The target is a Cof-like hydrolase from Actinomycetaceae.

Target sequence: MPRVRHRLGVLSSGGNITFAQREFTRPTNVLFDVDGTLTDASSRVLPENIRALQQLHAAGIPITLATGRIIAGAADILAEAGVPGWVVAEGGSIVWDGHTVVRRHPLGAATYARAVRFAEEHRLGMVVNGEEGVVVQSFGAPLFEDVICNASAGREPLRGDVAALAADTITKLSFSGTETQLDRLQELWQAAFPGAVRGHAHFVDVVAPGVTKWEGIELALRARGLEAEHTLGVGDSANDIPWMREIALSYAMPQASAETQAAARWILPAGPAPVADLVAAVLR

Starting minibinder sequence: MEELSEDEKSQLKGILRLTVQDFGRGTVKKMMKYFGVDGDPDDVDKVLDKVVEKIAERAKERSEE

Structure prediction before any mutation:
Amino acid sequence: MPRVRHRLGVLSSGGNITFAQREFTRPTNVLFDVDGTLTDASSRVLPENIRALQQLHAAGIPITLATGRIIAGAADILAEAGVPGWVVAEGGSIVWDGHTVVRRHPLGAATYARAVRFAEEHRLGMVVNGEEGVVVQSFGAPLFEDVICNASAGREPLRGDVAALAADTITKLSFSGTETQLDRLQELWQAAFPGAVRGHAHFVDVVAPGVTKWEGIELALRARGLEAEHTLGVGDSANDIPWMREIALSYAMPQASAETQAAARWILPAGPAPVADLVAAVLR
Amino acid sequence: MEELSEDEKSQLKGILRLTVQDFGRGTVKKMMKYFGVDGDPDDVDKVLDKVVEKIAERAKERSEE
Repeated sequence: MPRVRHRLGVLSSGGNITFAQREFTRPTNVLFDVDGTLTDASSRVLPENIRALQQLHAAGIPITLATGRIIAGAADILAEAGVPGWVVAEGGSIVWDGHTVVRRHPLGAATYARAVRFAEEHRLGMVVNGEEGVVVQSFGAPLFEDVICNASAGREPLRGDVAALAADTITKLSFSGTETQLDRLQELWQAAFPGAVRGHAHFVDVVAPGVTKWEGIELALRARGLEAEHTLGVGDSANDIPWMREIALSYAMPQASAETQAAARWILPAGPAPVADLVAAVLR
Repeated sequence: MEELSEDEKSQLKGILRLTVQDFGRGTVKKMMKYFGVDGDPDDVDKVLDKVVEKIAERAKERSEE
């Protein structure tokens, strides 16, 4: 039988939004997607969400961030809030416990070699995540060199020869193209890389087969003695769907696609800080 | 480098956003300095739009040379 989804209103400060969900079960732990969930449309981490992380920690509720970003991009958020947490990074390929990488799942050398040839053949950009850093190369549009080299101040990401990288250390890669290119190539990249995800109009993300955010989250929950039945989570994109189906208190952001919202138990109403409002309601 | 299409400008903005997401908000200020763009570094989306237009202007100027 299809699952019934409930909609809820979130009581916001200074607004008249009323929760449709009237009783909140305090979770034993929380997980949050980062981009589109903790950040606004301008990629700014909302101050209200930083305070929500602090409130969760003060209440003794462990935090996991689950993201397509590398560890550093999520760890910076935890550092800004001054709170500990685990990070499921690179779409699930990396699990970091706040100190040490406890799981690394590389693509495999054969898959990587195929990816390099695919990008060469179709004149795509590549963003490659390896043990020693992030490398970018474009086979069709060289203008990215100026942006990449100077945005990073001579640090990562670096322009480099992706074919020369140690293939067995690569945990995630992304093809970059125009929306038109990636749309035209859809059947080809889906066939060449089963499980690849179109995470953005201009990116196709490739991780090892079977790797999902849920796989990393499940490992993190198990390592910490925590259970999905008592976990609260918020997300906004297709790569959140697997974990939304597994945890008891799953919430989708109001701007998430219909498919993503259908996978979550609850949908947050639109507002300036839906995640922070949910946390405040939960911690009352 | 030829004039950038709107689809290419959008792709370029996506690459810039990935860089900011992975490597931190300090990258925005460095990007603004390098491309000669002013504005609020906390409004990343507006900064990235300005950077893309700067790059597009440079590409157009080269094609007219």

All structures and binding outcomes here are computed predictions, not laboratory measurements.

## Design 1

What does Q11R/R17M/F23L do? Binder Gln11 hydrogen-bonds to target Ser176 and Thr178, Arg17 grazes the target's Ser42 loop, and Phe23 rests on target Ile70, Val134, Glu156 and Pro157.

Result: The modelled interaction gets far weaker, with no reliable placement of the binder. Disturbing the well-connected positions 11 and 23 is a plausible cause.

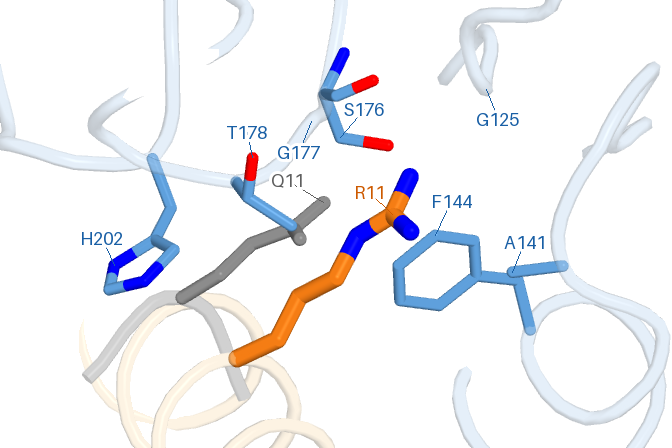
Q11R is shown near target Phe144, Ser176 and His202, with the old side chain gray, the new one orange and target residues blue. Only one of the repeated predictions is pictured each time, with dashes for its possible hydrogen bonds; the text counts only contacts that most of the models share.

## Design 2

Does G24S/D45E matter, when binder Gly24 has no steady target contact and Asp45 only brushes target Ser42?

Result: Predicted binding is far weaker and the pose uncertain. Contacts do not explain this, though the binder's loop may need glycine's flexibility.

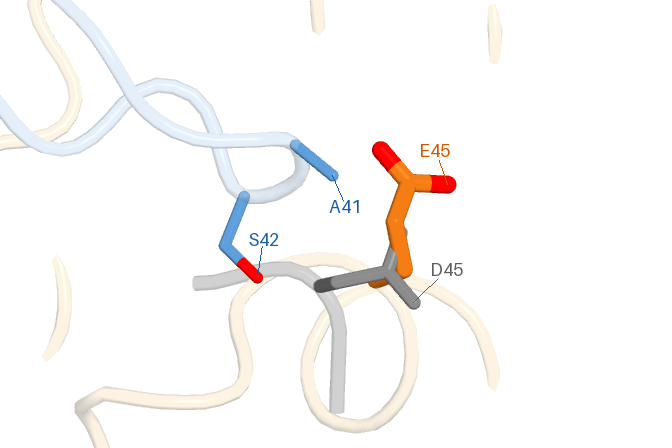
D45E is shown beside target Ala41 and Ser42.

## Design 3

How does D7H/F23M/R25V fare? Binder Asp7 hydrogen-bonds to target Glu179 and Thr180, Phe23 lies against target Ile70 and Pro157, and Arg25 has no steady partner.

Result: The modelled interaction weakens sharply, leaving no dependable pose. Losing the aspartate's hydrogen bonds or the aromatic ring could be responsible.

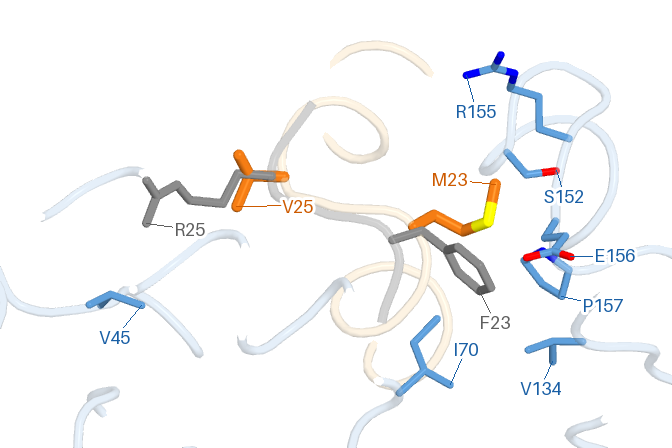
F23M/R25V is laid onto the parent's pose near target Val45, Ile70 and Pro157.

## Design 4

What comes of I15L/T27N? Binder Ile15 sits against target Phe144, Ile148 and Phe203, while Thr27 skims target Ala151.

Result: The modelled interaction gets stronger, and this becomes the parent sequence. Binder Leu15 keeps the same hydrophobic partners, Asn27 grazes target Ala151 and Ser152, and binder Leu16 and Thr19 now meet target Ile148. Leucine's shape may seat the first helix better, but neither edit is tested alone.

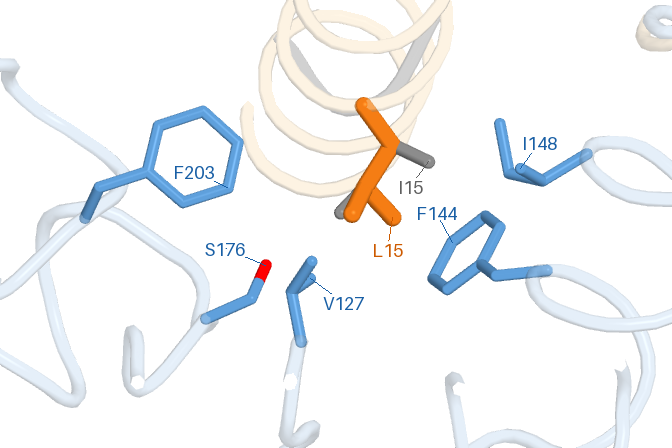
I15L is shown among target Phe144, Ile148 and Phe203.

## Design 5

What happens with T19V/D22N? Binder Thr19 touches target Ile148 and Pro157, and Asp22 hydrogen-bonds to the target backbone at Ile70 and Gly73.

Result: Predicted binding becomes much weaker, without a trustworthy pose. Both edits roughly preserve size, so the lost hydroxyl or charge may matter.

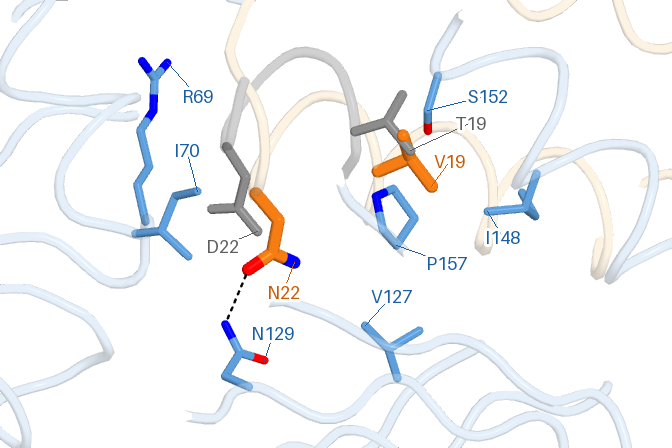
T19V/D22N is shown near target Ile70, Ile148 and Pro157.

## Design 6

Where does D7E/R25Q lead? Binder Asp7 contacts the target from Thr178 to Thr180, and in this parent Arg25 forms a salt bridge with target Glu80.

Result: The modelled interaction gets weaker. Binder Glu7 hydrogen-bonds to target Thr178 and Thr180 but loses the backbone bonds, and Gln25 has no steady partner. Either loss could contribute.

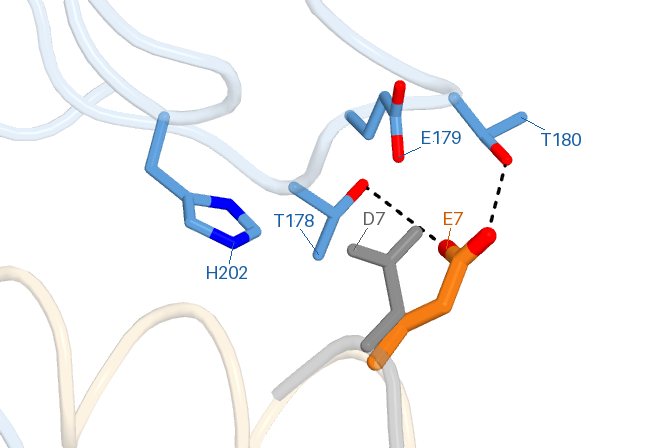
D7E is shown beside target Thr178, Glu179 and Thr180.

## Design 7

What about D7E/D22N/K30H? Binder Asp7 bonds to target Glu179 and Thr180, Asp22 to target Ile70 and Gly73, and Lys30 brushes target Ala151 and Ala153.

Result: A far weaker interaction is predicted, and the pose shifts. Binder His30 settles against target Asn150 through Ala153, but Glu7 hardly reaches target Thr178, Asn22 switches to target Asn129, and Leu15 leaves target Phe203. The first helix seems to lose its seating.

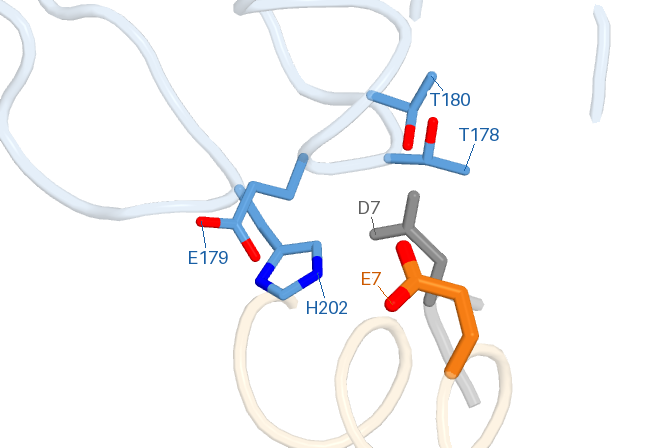
D7E is shown with target Thr178, Thr180 and His202.

## Design 8

How does R17Q/D42F turn out? Binder Arg17 hydrogen-bonds to target Ser43, and Asp42 lightly touches target Arg44.

Result: The modelled interaction is far weaker, with no clear placement. The lost bond or a bulky hydrophobic group in the binder's loop might explain it.

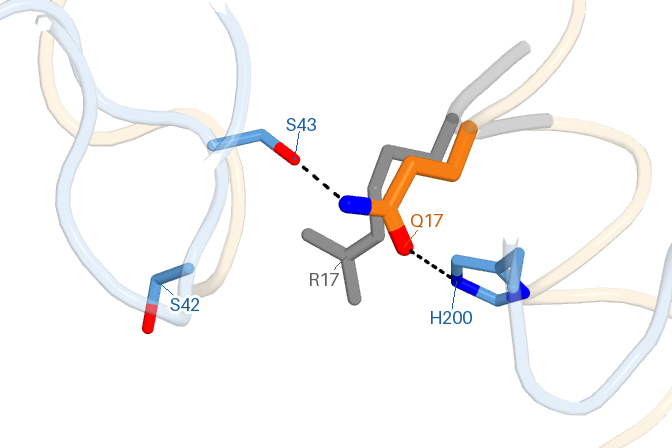
R17Q is shown near target Ser42, Ser43 and His200.

## Design 9

What follows from D7L/F23Y/K30H? Binder Asp7 bonds to target Glu179 and Thr180, Phe23 rests on the target's Ile70 patch, and Lys30 skims target Ala151 and Ala153.

Result: Predicted binding weakens greatly, and no reliable pose emerges. Leucine's side chain cannot hydrogen-bond, and tyrosine's hydroxyl may suit a largely nonpolar patch poorly.

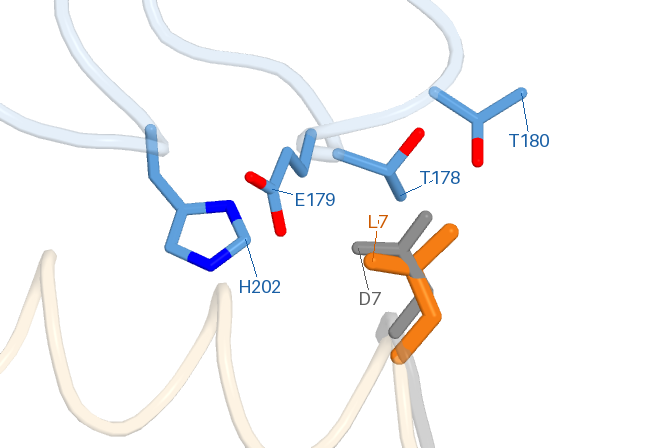
D7L is laid onto the parent's pose beside target Thr178, Glu179 and Thr180.

## Design 10

What is the effect of Q11W/D22N/K30H? Binder Gln11 touches target Phe144, Gly177 and His202 and bonds to Ser176. Binder Asp22 holds the target's Ile70 backbone, while Lys30 grazes target Ala151 and Ala153.

Result: The modelled interaction strengthens, giving a new parent sequence. Binder Trp11 keeps glutamine's partners and adds target Ala141 and Thr178. Binder Asn22 retains the bond to target Ile70, and His30 bonds to the target's Asn150 backbone while lying along Ala151 to Ala153.

Design 7 shares D22N/K30H, so the difference probably lies in gaining Trp11, keeping Asp7, or both. Tryptophan offers a broad packing surface while still donating a hydrogen bond.

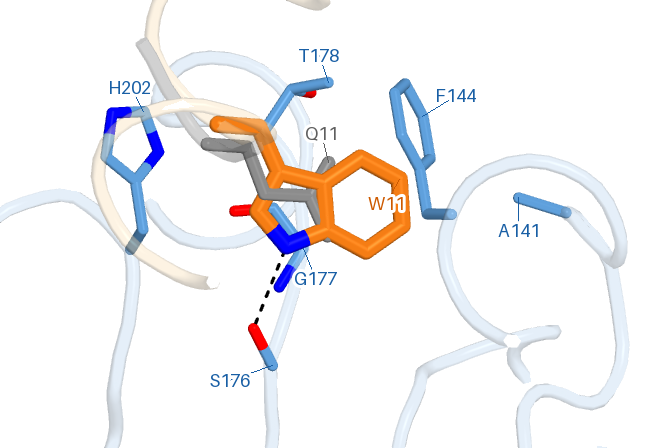
Q11W is shown among target Ala141, Phe144, Ser176 and His202.

## Design 11

What does L4Y/N27G change? Binder Leu4 brushes target Leu143, and Asn27 touches target Ser152 and bonds to the neighbouring Ala153 backbone.

Result: The modelled interaction gets much weaker. Both new residues make only glancing contact. Glycine removes a bonding side chain and may also loosen the binder's second helix.

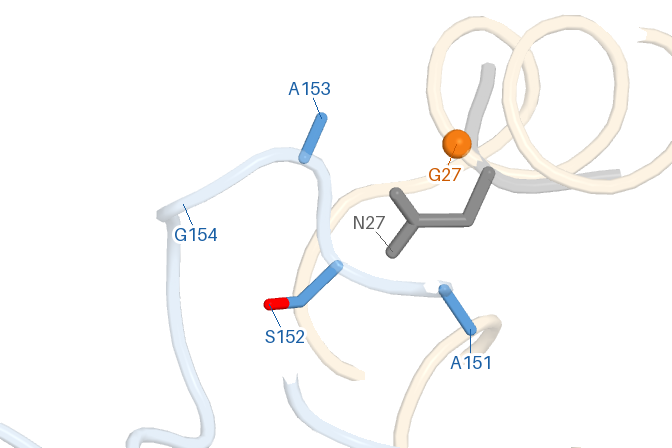
N27G is shown beside target Ala151, Ser152 and Ala153.

## Design 12

How does N22Y/H30W perform? Binder Asn22 and His30 hydrogen-bond to the target backbone at Ile70 and Asn150, respectively.

Result: Predicted binding is weaker. Binder Tyr22 touches target Ile70 and Val134 without the backbone bond, while Trp30 keeps its bond but loses target Ser152. These sites may prefer smaller polar groups.

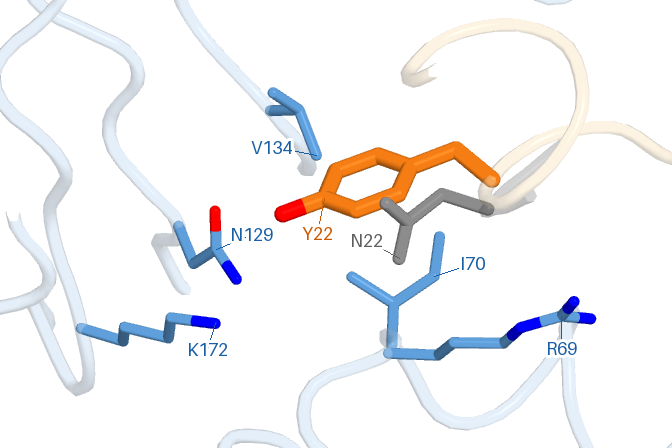
N22Y is shown near target Arg69, Ile70 and Val134.

## Design 13

What happens with L18F/R25Q? Binder Leu18 rests on target Phe203, and Arg25 now only skims target Ser43 and Arg44.

Result: The modelled interaction gets stronger, and both edits enter the parent sequence. Binder Phe18 spans target Val127, Ile148 and Phe203, probably filling that hydrophobic site more fully. Binder Gln25 meets target Arg44 and bonds to the Val45 backbone. It may help too, and unlike in design 6, it has no salt bridge to replace.

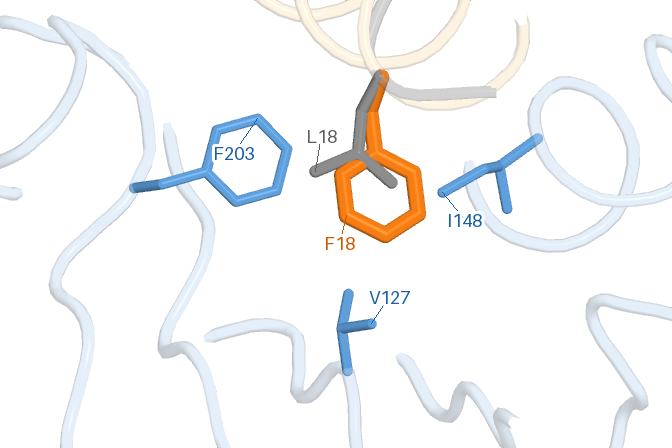
L18F is shown among target Val127, Ile148 and Phe203.

## Design 14

What comes of D7E/V44I? Binder Asp7 touches target Thr178 and bonds to Thr180, while binder Val44 grazes target Ser42 and Arg44.

Result: The modelled interaction is about the same, so the parent sequence stays. Binder Glu7 keeps both contacts, and Ile44 leans on target Arg44. Glutamate may be tolerated because this parent already lacks aspartate's earlier backbone bonds.

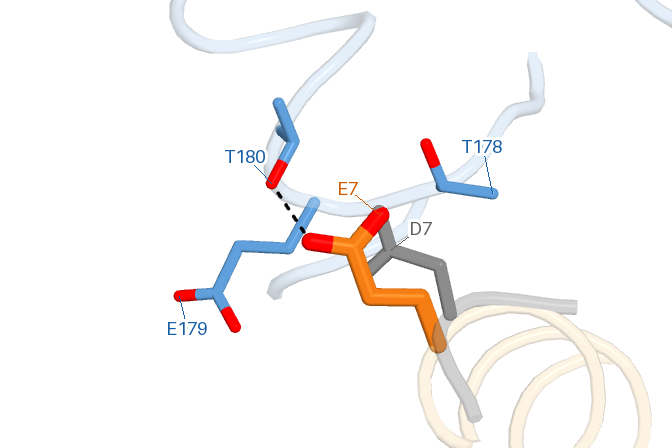
D7E is shown next to target Thr178, Glu179 and Thr180.

## Design 15

Where does F18V/F23A lead? Binder Phe18 contacts target Val127, Ile148 and Phe203, and binder Phe23 covers target Ile70, Val134, Glu156 and Pro157.

Result: A far weaker interaction is predicted. Binder Val18 retains only target Phe203, and Ala23 scarcely reaches the target. The smaller side chains probably leave both patches underfilled.

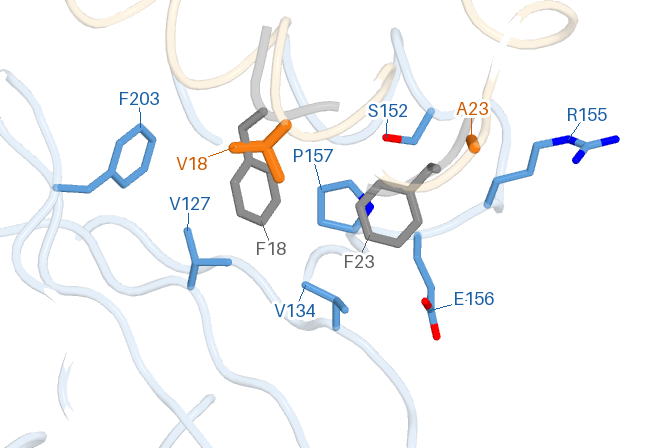
F18V/F23A is shown near target Val127, Val134, Pro157 and Phe203.

## Design 16

How does R17M/R58M fare? Binder Arg17 bonds to the target's Ser42 backbone, and binder Arg58 has no lasting target contact.

Result: Predicted binding is essentially unchanged, and the edits are not kept. Binder Met17 brushes target Ser42 and Ser43, while Met58 finds no steady partner. Arginine's bond seems dispensable here, which points toward the other edits in design 1.

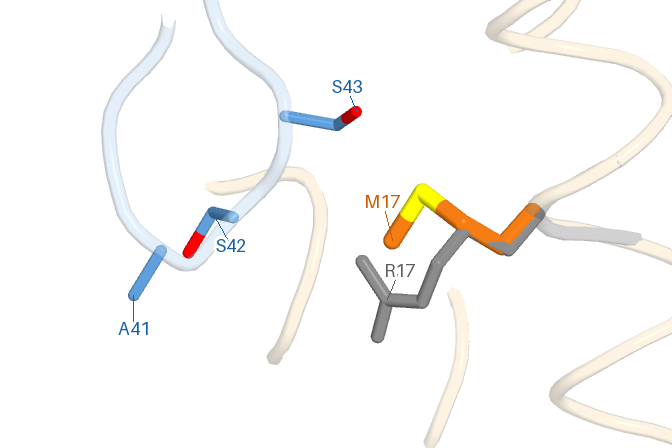
R17M is shown beside target Ala41, Ser42 and Ser43.

## What does this target want?

Design 13 is the best overall, carrying Q11W/I15L/L18F/D22N/R25Q/T27N/K30H. Its modelled interaction is far stronger than the starting design's, and its interface is predicted with confidence.

Final sequence: MEELSEDEKSWLKGLLRFTVQNFGQGNVKHMMKYFGVDGDPDDVDKVLDKVVEKIAERAKERSEE

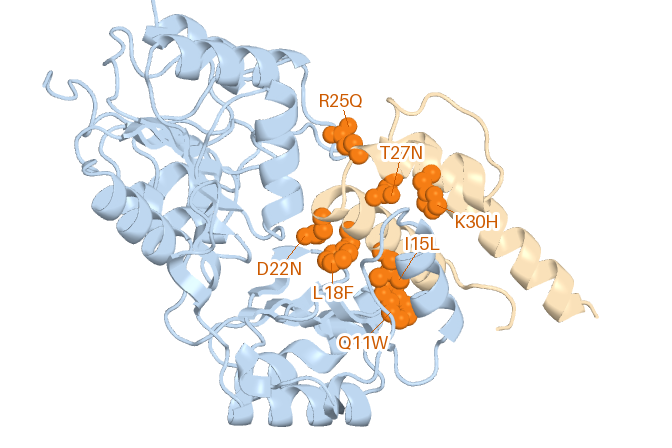
The final complex shows the target in pale blue and the binder in pale orange, with side chains that differ from the start as orange spheres.

The predictions favor large hydrophobic side chains along the binder's first helix: Trp11 against target Phe144 and His202, Leu15 and Phe18 against target Ile148 and Phe203, and Phe23 against target Ile70, Val134 and Pro157. Around these, they favor hydrogen-bonding binder residues: aspartate or, in the final background, glutamate at position 7 for target Thr180, and Thr19, Asn22, Gln25, Asn27 and His30 for the target's backbone.

Because the edits come in groups, individual preferences remain inferences. The predictions argue against shrinking binder Phe18, replacing Phe23 or Thr19, removing the acid at position 7, placing glycine at 27, or enlarging 22 and 30 together. They also suggest caution at binder loop residues Gly24 and Asp42, despite how little these touch the target.